Reading the interface between a minibinder and a Rothia toxin

The target is a toxin from Rothia, possibly a single domain of it: MKFIFLPSAAKHGYTEADALNAMENHMHEIHNFDGSRTPGRPTTTLHIGMAENGDIIEVLSHYITPDVIIFHCMKLRGKTLARVYSLDI

The starting design is an 89-residue minibinder: MRLRRFRNLDDLERAFREYRRALRRRLPDVSLRLINRLFTNFARNGPPGSPAEHAEVAARYARKNREGFRREARERFGVDLSDFAADDQ

Co-folded model of the target and the binder:
């Protein structure tokens, strides 16, 4: 298994190390987070955790066998946290 | 297992600052990496109680059993606590 950190994930100034830290030691992990994907497409997994500098970040990834594709990494948004809590009813 | 809930992003960020302050009061040399890992665990799985109360418990455990705590951190969490000057004093 390899982690691939796309340019889209680097856009907000976080590194692959930041994303991997948040994924490995996460506050939240939600599989099939976006729920909008049609069957047969890779699902999106959300991780909420911390960057190395202490920022609380949100990370989106796909598992595309055998690799994990990290396509989104930015400071946690309030709407993202609210959605996580709405799914944990 | 039930995810720990915060009212909103501001509340989560305030909890982190409170936790960090309380932990540093007892362990002034604690690394940011360890603070982040301990807070992440608190935010994910913490029992009832304030961030400051949980940080005090973590700090008391660390001071009371420094070698055991250092070994456990390395073995279970992959965290090197060598930055704690307490083991040199």
């Amino acid at each position: 298994m390899k982690f691939i950190f796309l340019p889209s994930a680097a856009k907000h100034g976080y590194t692959e190390a930041d994303a991997l830290n948040a994924m490995e030691n996460h506050m939240h992990e939600i599989h099939n987070f976006d729920g909008s994907r049609t069957p047969g497409r890779p699902t999106t997994t959300l991780h909420i955790g911390m960057a190395e500098n202490g920022d609380i970040i949100e990370v989106l990834s796909h598992y595309i066998t055998p690799d994990v594709i990290i396509f989104h990494c930015m400071k946690l948004r309030g709407k993202t946290l609210a959605r996580v809590y709405s799914l944990d009813i | 297992m039930r995810l720990r809930r915060f009212r909103n992003l501001d509340d989560l960020e305030r909890a982190f600052r409170e936790y960090r302050r309380a932990l540093r009061r007892r362990l002034p040399d604690v690394s940011l990496r360890l603070i982040n890992r301990l807070f992440t665990n608190f935010a994910r799985n913490g029992p009832p109680g304030s961030p400051a109360e949980h940080a005090e418990v973590a700090a008391r455990y660390a001071r009371k059993n420094r070698e055991g705590f250092r070994r456990e951190a390395r073995e279970r969490f992959g965290v090197d606590l060598s930055d704690f000057a307490a083991d040199d004093q």

The site includes the target's strand residues Met27, His28, Met50, Gly54 and Ile56, loop residues Asn25, His26, Glu52, Asn53 and Asp88, and helical residues Leu81 and Tyr85. The binder meets it with two helices and an N-terminal loop. All structures and outcomes here are computed, and none is measured. Each round edits the baseline, the best design so far.

Problem 1. Binder Thr40, in helix 2, rests against target Asn25, His26 and Met27. What does p.Thr40Pro do?

Solution. It is predicted to impair binding severely, and no reliable pose emerges. Proline lacks a backbone NH and probably distorts the helix where it meets the target.

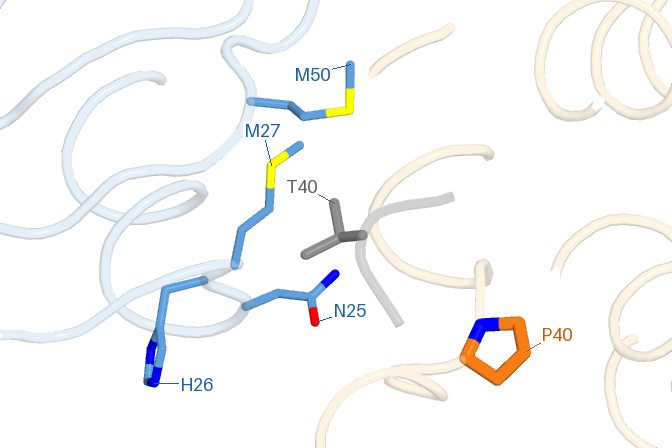
The p.Thr40Pro edit beside target Asn25, His26, Met27 and Met50, with the old side chain gray, the new one orange and target residues blue. Throughout, dashed lines are the polar contacts of just the one model drawn; some don't hold up in repeat predictions, and the text doesn't count them.

Problem 2. Binder Arg44, in helix 2, lies against target His26 and Met27 and hydrogen-bonds to the His26 backbone. Can p.Arg44Gln do that job?

Solution. The edit is computed to be highly unfavorable, leaving the binder's placement uncertain. Glutamine can donate hydrogen bonds, but may lack the reach or charge needed here.

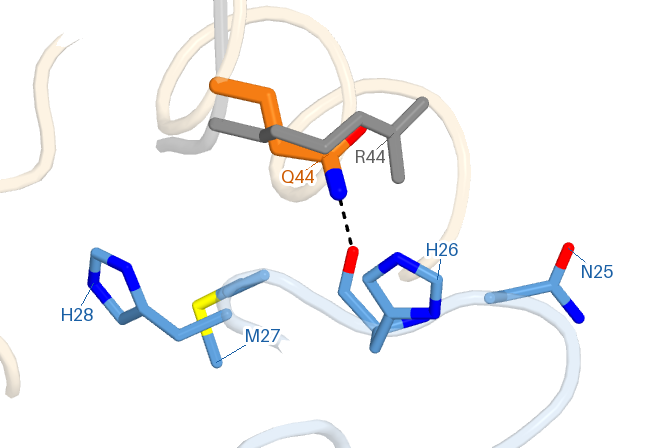
The p.Arg44Gln edit near target Asn25, His26, Met27 and His28.

Problem 3. Binder Phe16, in helix 1, covers target Met50 and Gly54, while loop residue Asn65 makes no lasting contact. What follows from p.Phe16Tyr with p.Asn65Asp?

Solution. The modelled interface improves greatly, and this becomes the baseline. Tyr16 covers the same residues, and Asp65 stays off the target. A ring plausibly suits the space over glycine, but the contacts do not explain the gain, and neither edit can be credited alone.

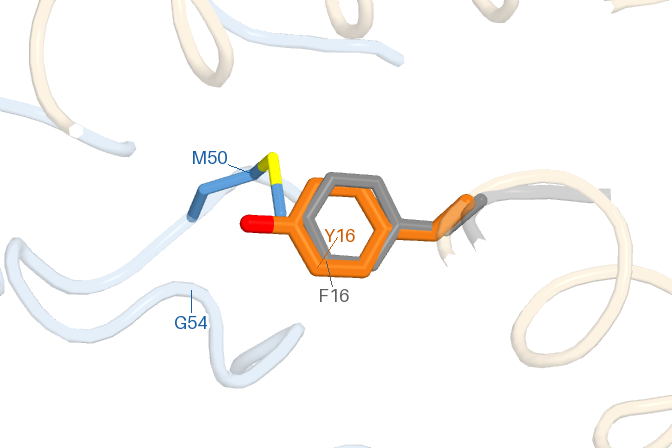
The p.Phe16Tyr edit with target Met50 and Gly54.

Problem 4. Binder Thr40 now touches target His26 and Met27. How does p.Thr40Pro fare in this background?

Solution. Predicted binding suffers badly, with no dependable pose. The changes elsewhere apparently cannot offset a disturbed helix 2.

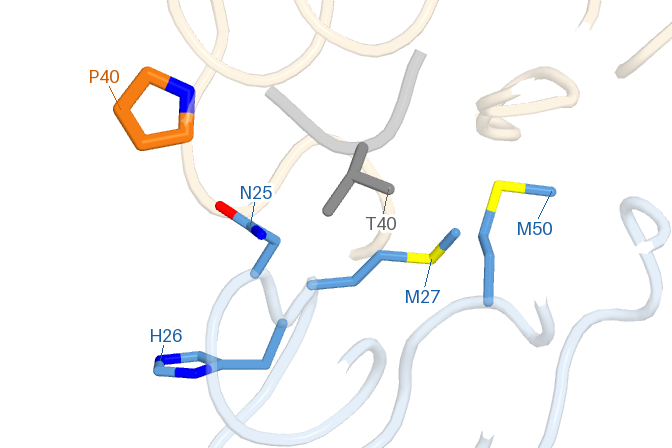
The p.Thr40Pro edit near target His26 and Met27.

Problem 5. Binder Arg37, in helix 2, only grazes target Asn25. What happens with p.Arg37Ser?

Solution. The edit is computed to be about neutral, and the baseline stays. Serine also grazes Asn25, suggesting that length and charge matter little here.

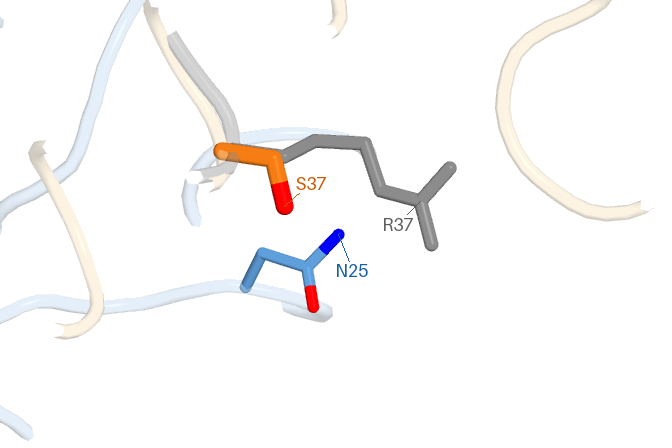
The p.Arg37Ser edit beside target Asn25.

Problem 6. Binder loop residue Asn8 brushes target Leu81, as Arg37 brushes target Asn25. What do p.Asn8Gln and p.Arg37Lys do together?

Solution. The modelled interface holds roughly level, so neither is kept. Both contacts remain faint, although binder Arg7 now meets target Tyr85. These are conservative swaps at the rim, where little is probably at stake.

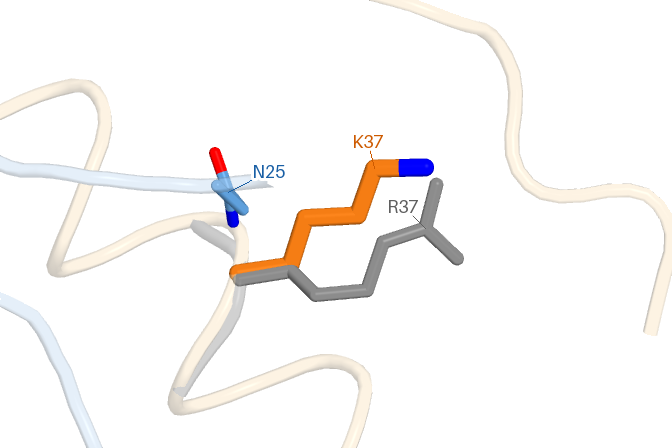
The p.Arg37Lys edit beside target Asn25.

Problem 7. Binder Ala85, in a loop near the C-terminus, has no persistent target contact. Does p.Ala85Ser matter?

Solution. It is predicted to improve binding and joins the baseline. Ser85 also stays clear of the target, while binder Arg37 settles against target Asn25. Any effect is presumably indirect, and the contacts do not reveal its cause.

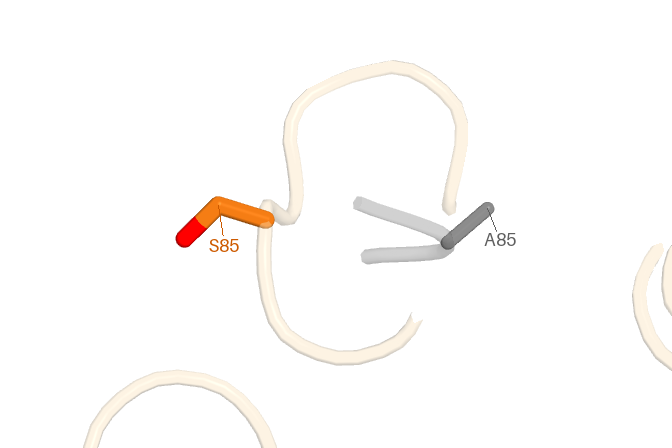
The p.Ala85Ser edit, with no target residue near enough to draw.

Problem 8. Binder Asn36, in helix 2, sits against target Met50 and hydrogen-bonds to the Glu52 backbone. Binder Thr40 touches target His26 and Met27. What comes of p.Asn36Val with p.Thr40Pro?

Solution. The modelled interface deteriorates sharply, and no trustworthy pose remains. Proline was damaging by itself earlier, so this pair says little about valine.

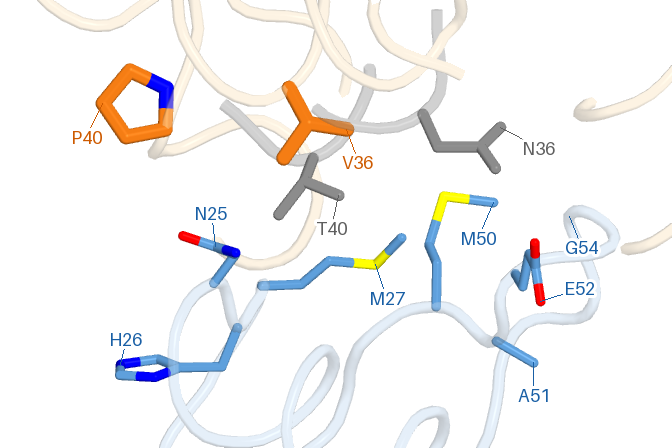
The p.Asn36Val and p.Thr40Pro edits near target His26, Met27, Met50 and Glu52.

Problem 9. In the baseline, binder loop residue Arg4 lies along target Tyr85, hydrogen-bonds to its backbone and forms a salt bridge with target Asp88. Binder Leu32, in helix 2, contacts target Asn53. What about p.Arg4Ala with p.Leu32Phe?

Solution. The pair is computed to be strongly unfavorable. Ala4 hardly reaches Tyr85, and Phe32 has no stable contact. Binder Met1 loses target His28 and Tyr85, and binder Leu3 loses target Met27, which binder Leu12 now touches. Removing the salt bridge may loosen the N-terminal loop, but the bulkier Phe32 could also be responsible.

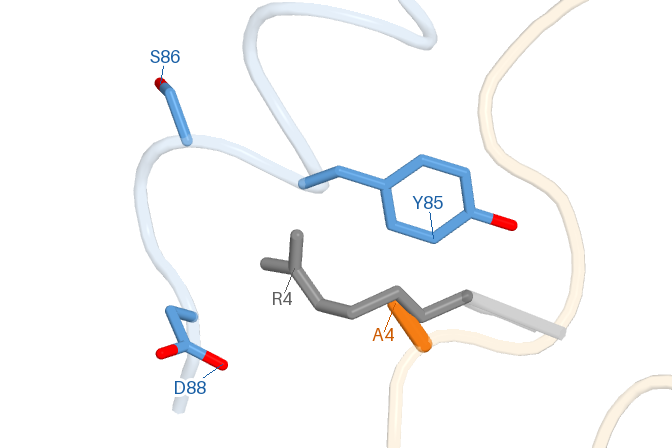
The p.Arg4Ala edit near target Tyr85, Ser86 and Asp88.

Problem 10. Binder Asn36 contacts target Met50 and the Glu52 backbone, whereas Asn41, in the same helix, has no regular partner. How does p.Asn36Val with p.Asn41His fare?

Solution. Predicted binding falls steeply, and the pose becomes uncertain. Valine is the likelier cause because it replaces an interface residue, though this round cannot separate the edits.

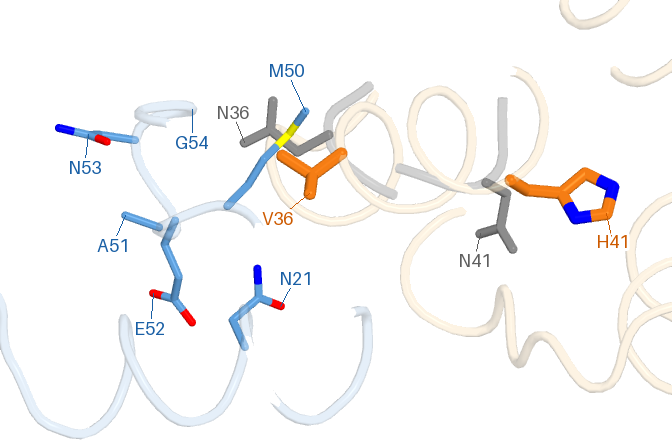
The p.Asn36Val and p.Asn41His edits, with target Met50, Ala51, Glu52 and Asn53.

Problem 11. With Ser85 in place, binder Thr40 still meets target His26 and Met27. What does p.Thr40Pro alone do now?

Solution. It is again computed to be very unfavorable, with no credible pose. The repetition across baselines points to a local backbone problem.

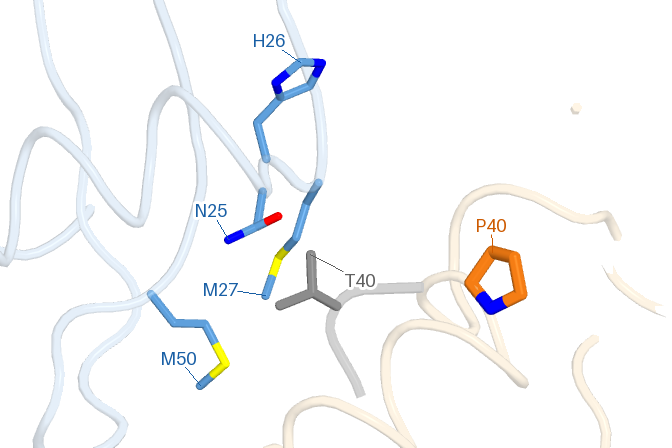
The p.Thr40Pro edit among target Asn25, His26, Met27 and Met50.

Problem 12. What if binder Asn36, with its contacts to target Met50 and Glu52, undergoes p.Asn36Val alone?

Solution. The modelled interface deteriorates drastically, leaving no settled pose. Valine is therefore enough to account for the losses in rounds 8 and 10. Its side chain cannot hydrogen-bond, and its branching may fit the helix poorly.

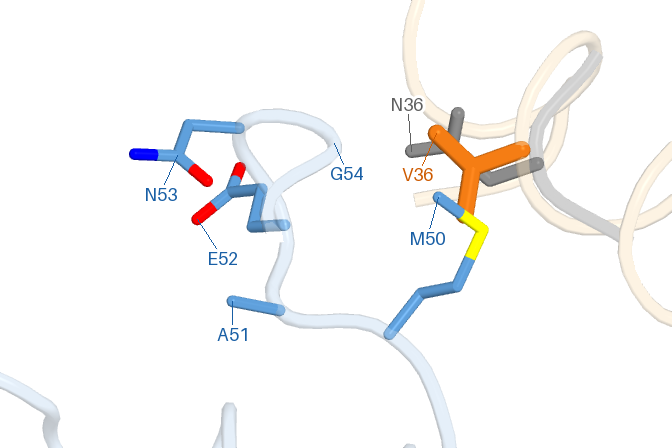
The p.Asn36Val edit near target Met50, Ala51 and Glu52.

Problem 13. Binder Leu12, in helix 1, nestles against target Ile56. What is the effect of p.Leu12Met?

Solution. It is predicted to impair binding and is dropped. Met12 keeps Ile56 and reaches target Met27, but binder Leu3 loses Met27, and binder Met1 leaves target His28 and Tyr85. The longer side chain may crowd the N-terminal loop, although round 9 shows a similar shift with leucine present.

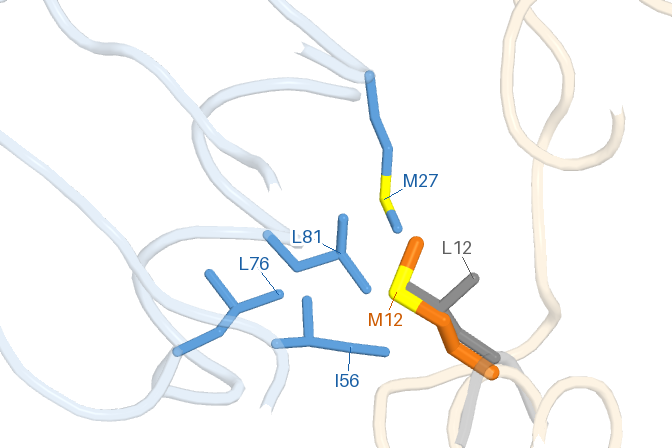
The p.Leu12Met edit with target Met27, Ile56, Leu76 and Leu81.

Problem 14. Binder Thr40 touches target His26 and Met27, and neighboring Asn41 has no consistent contact. What results from p.Thr40Pro with p.Asn41His?

Solution. The combination is computed to be heavily unfavorable, although a pose does form. Pro40 meets target Asn25, His26, Met27 and Met50, and His41 skims Asn25. Binder Leu12 gains target Met27, while Met1 and Leu3 lose the same contacts as in round 13. Wider contact at position 40 apparently cannot repay the likely helix strain.

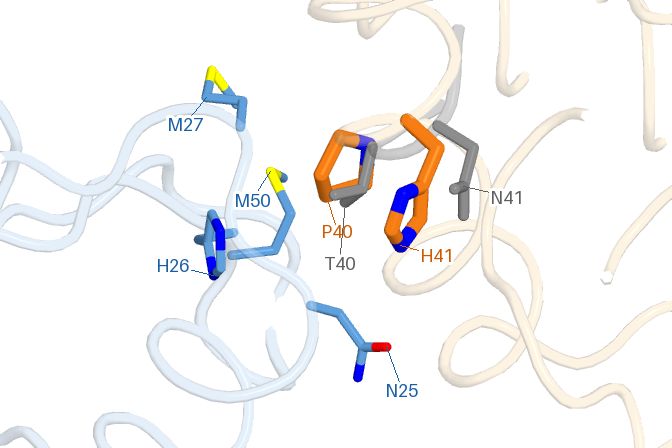
The p.Thr40Pro and p.Asn41His edits near target Asn25, His26, Met27 and Met50.

Problem 15. Binder Asn41 has no lasting partner on the target. What does p.Asn41His do by itself?

Solution. Predicted binding is essentially unchanged, and the baseline stands. His41 also stays off the target, which supports blaming its companion edits in rounds 10 and 14.

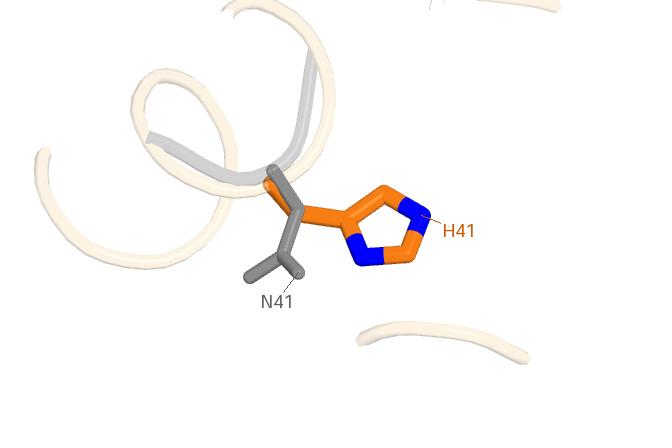
The p.Asn41His edit, with no target residue close enough to show.

Problem 16. Binder Asn36 lies against target Met50 and bonds to the Glu52 backbone. How does the similarly shaped side chain of p.Asn36Asp fare?

Solution. It is predicted to impair binding profoundly, with no convincing pose. Aspartate lacks the amide NH2 and brings negative charge near Glu52. Valine and aspartate both lack a side-chain hydrogen-bond donor, which is probably what this spot needs.

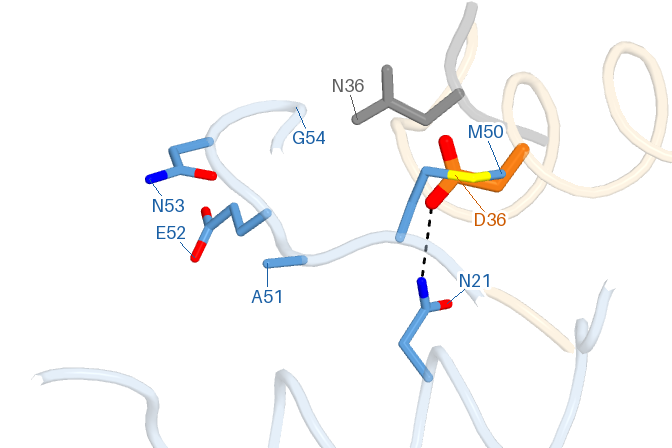
The p.Asn36Asp edit near target Met50, Glu52 and Asn53.

Problem 17. Binder Arg37 now rests on target Asn25 and hydrogen-bonds to it. What does p.Arg37Thr change?

Solution. The edit is computed to be roughly neutral and is not kept. Thr37 only brushes Asn25, and binder Arg44 loses contact with target His26. The Asn25 hydrogen bond seems dispensable, perhaps because water competes for it at the rim.

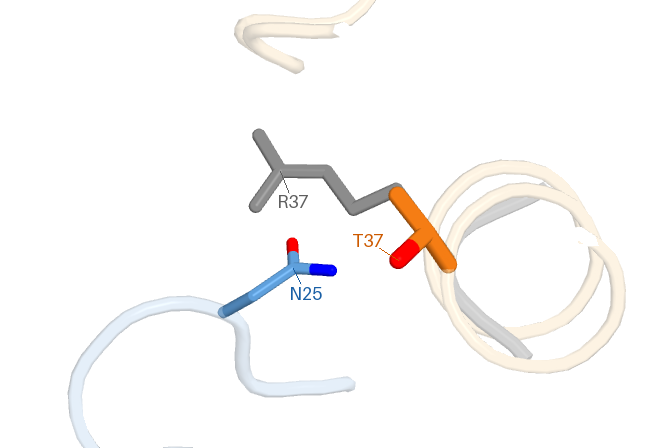
The p.Arg37Thr edit beside target Asn25.

The best design comes from round 7 and carries p.Phe16Tyr, p.Asn65Asp and p.Ala85Ser. Its interface is predicted with confidence and is computed to be far more favorable than the starting one.

Its sequence is: MRLRRFRNLDDLERAYREYRRALRRRLPDVSLRLINRLFTNFARNGPPGSPAEHAEVAARYARKDREGFRREARERFGVDLSDFSADDQ

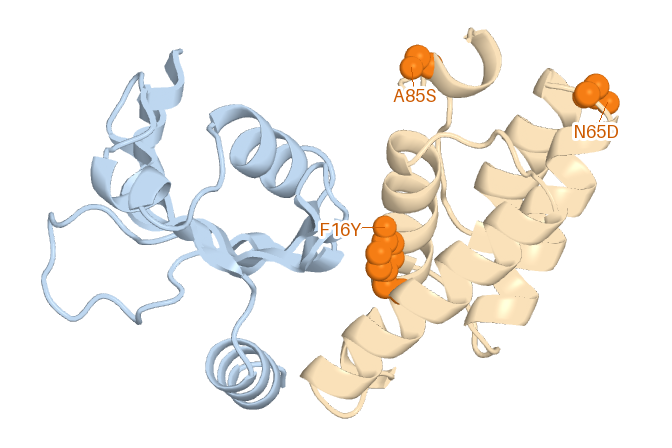
The final complex, with the target pale blue, the binder pale orange and side chains differing from the start as orange spheres.

For this target, the predictions favor an unbroken helix 2 across target His26, Met27 and Met50. On the binder, that means asparagine at 36 to bond to the target's Glu52 backbone, threonine over proline at 40, and arginine over glutamine at 44. Binder Phe39 and Ala43 add nonpolar contact with target Met27, though neither was varied.

In helix 1, they favor leucine over methionine at 12, against target Ile56. An aromatic ring at 16 covers target Met50 and Gly54, with tyrosine supported only alongside Asp65. Binder Met1, Leu3 and Arg4 hold the N-terminal loop against target His28, Tyr85 and Asp88. Keeping Arg4 and Leu32 is prudent, although they were only changed together. Binder positions 37 and 41 accept the polar replacements tried, and serine is favored at binder position 85 for unclear reasons.

The changes the predictions argue against are proline at 40, valine or aspartate at 36, glutamine at 44, and edits that trade the N-terminal loop's contacts for new ones elsewhere.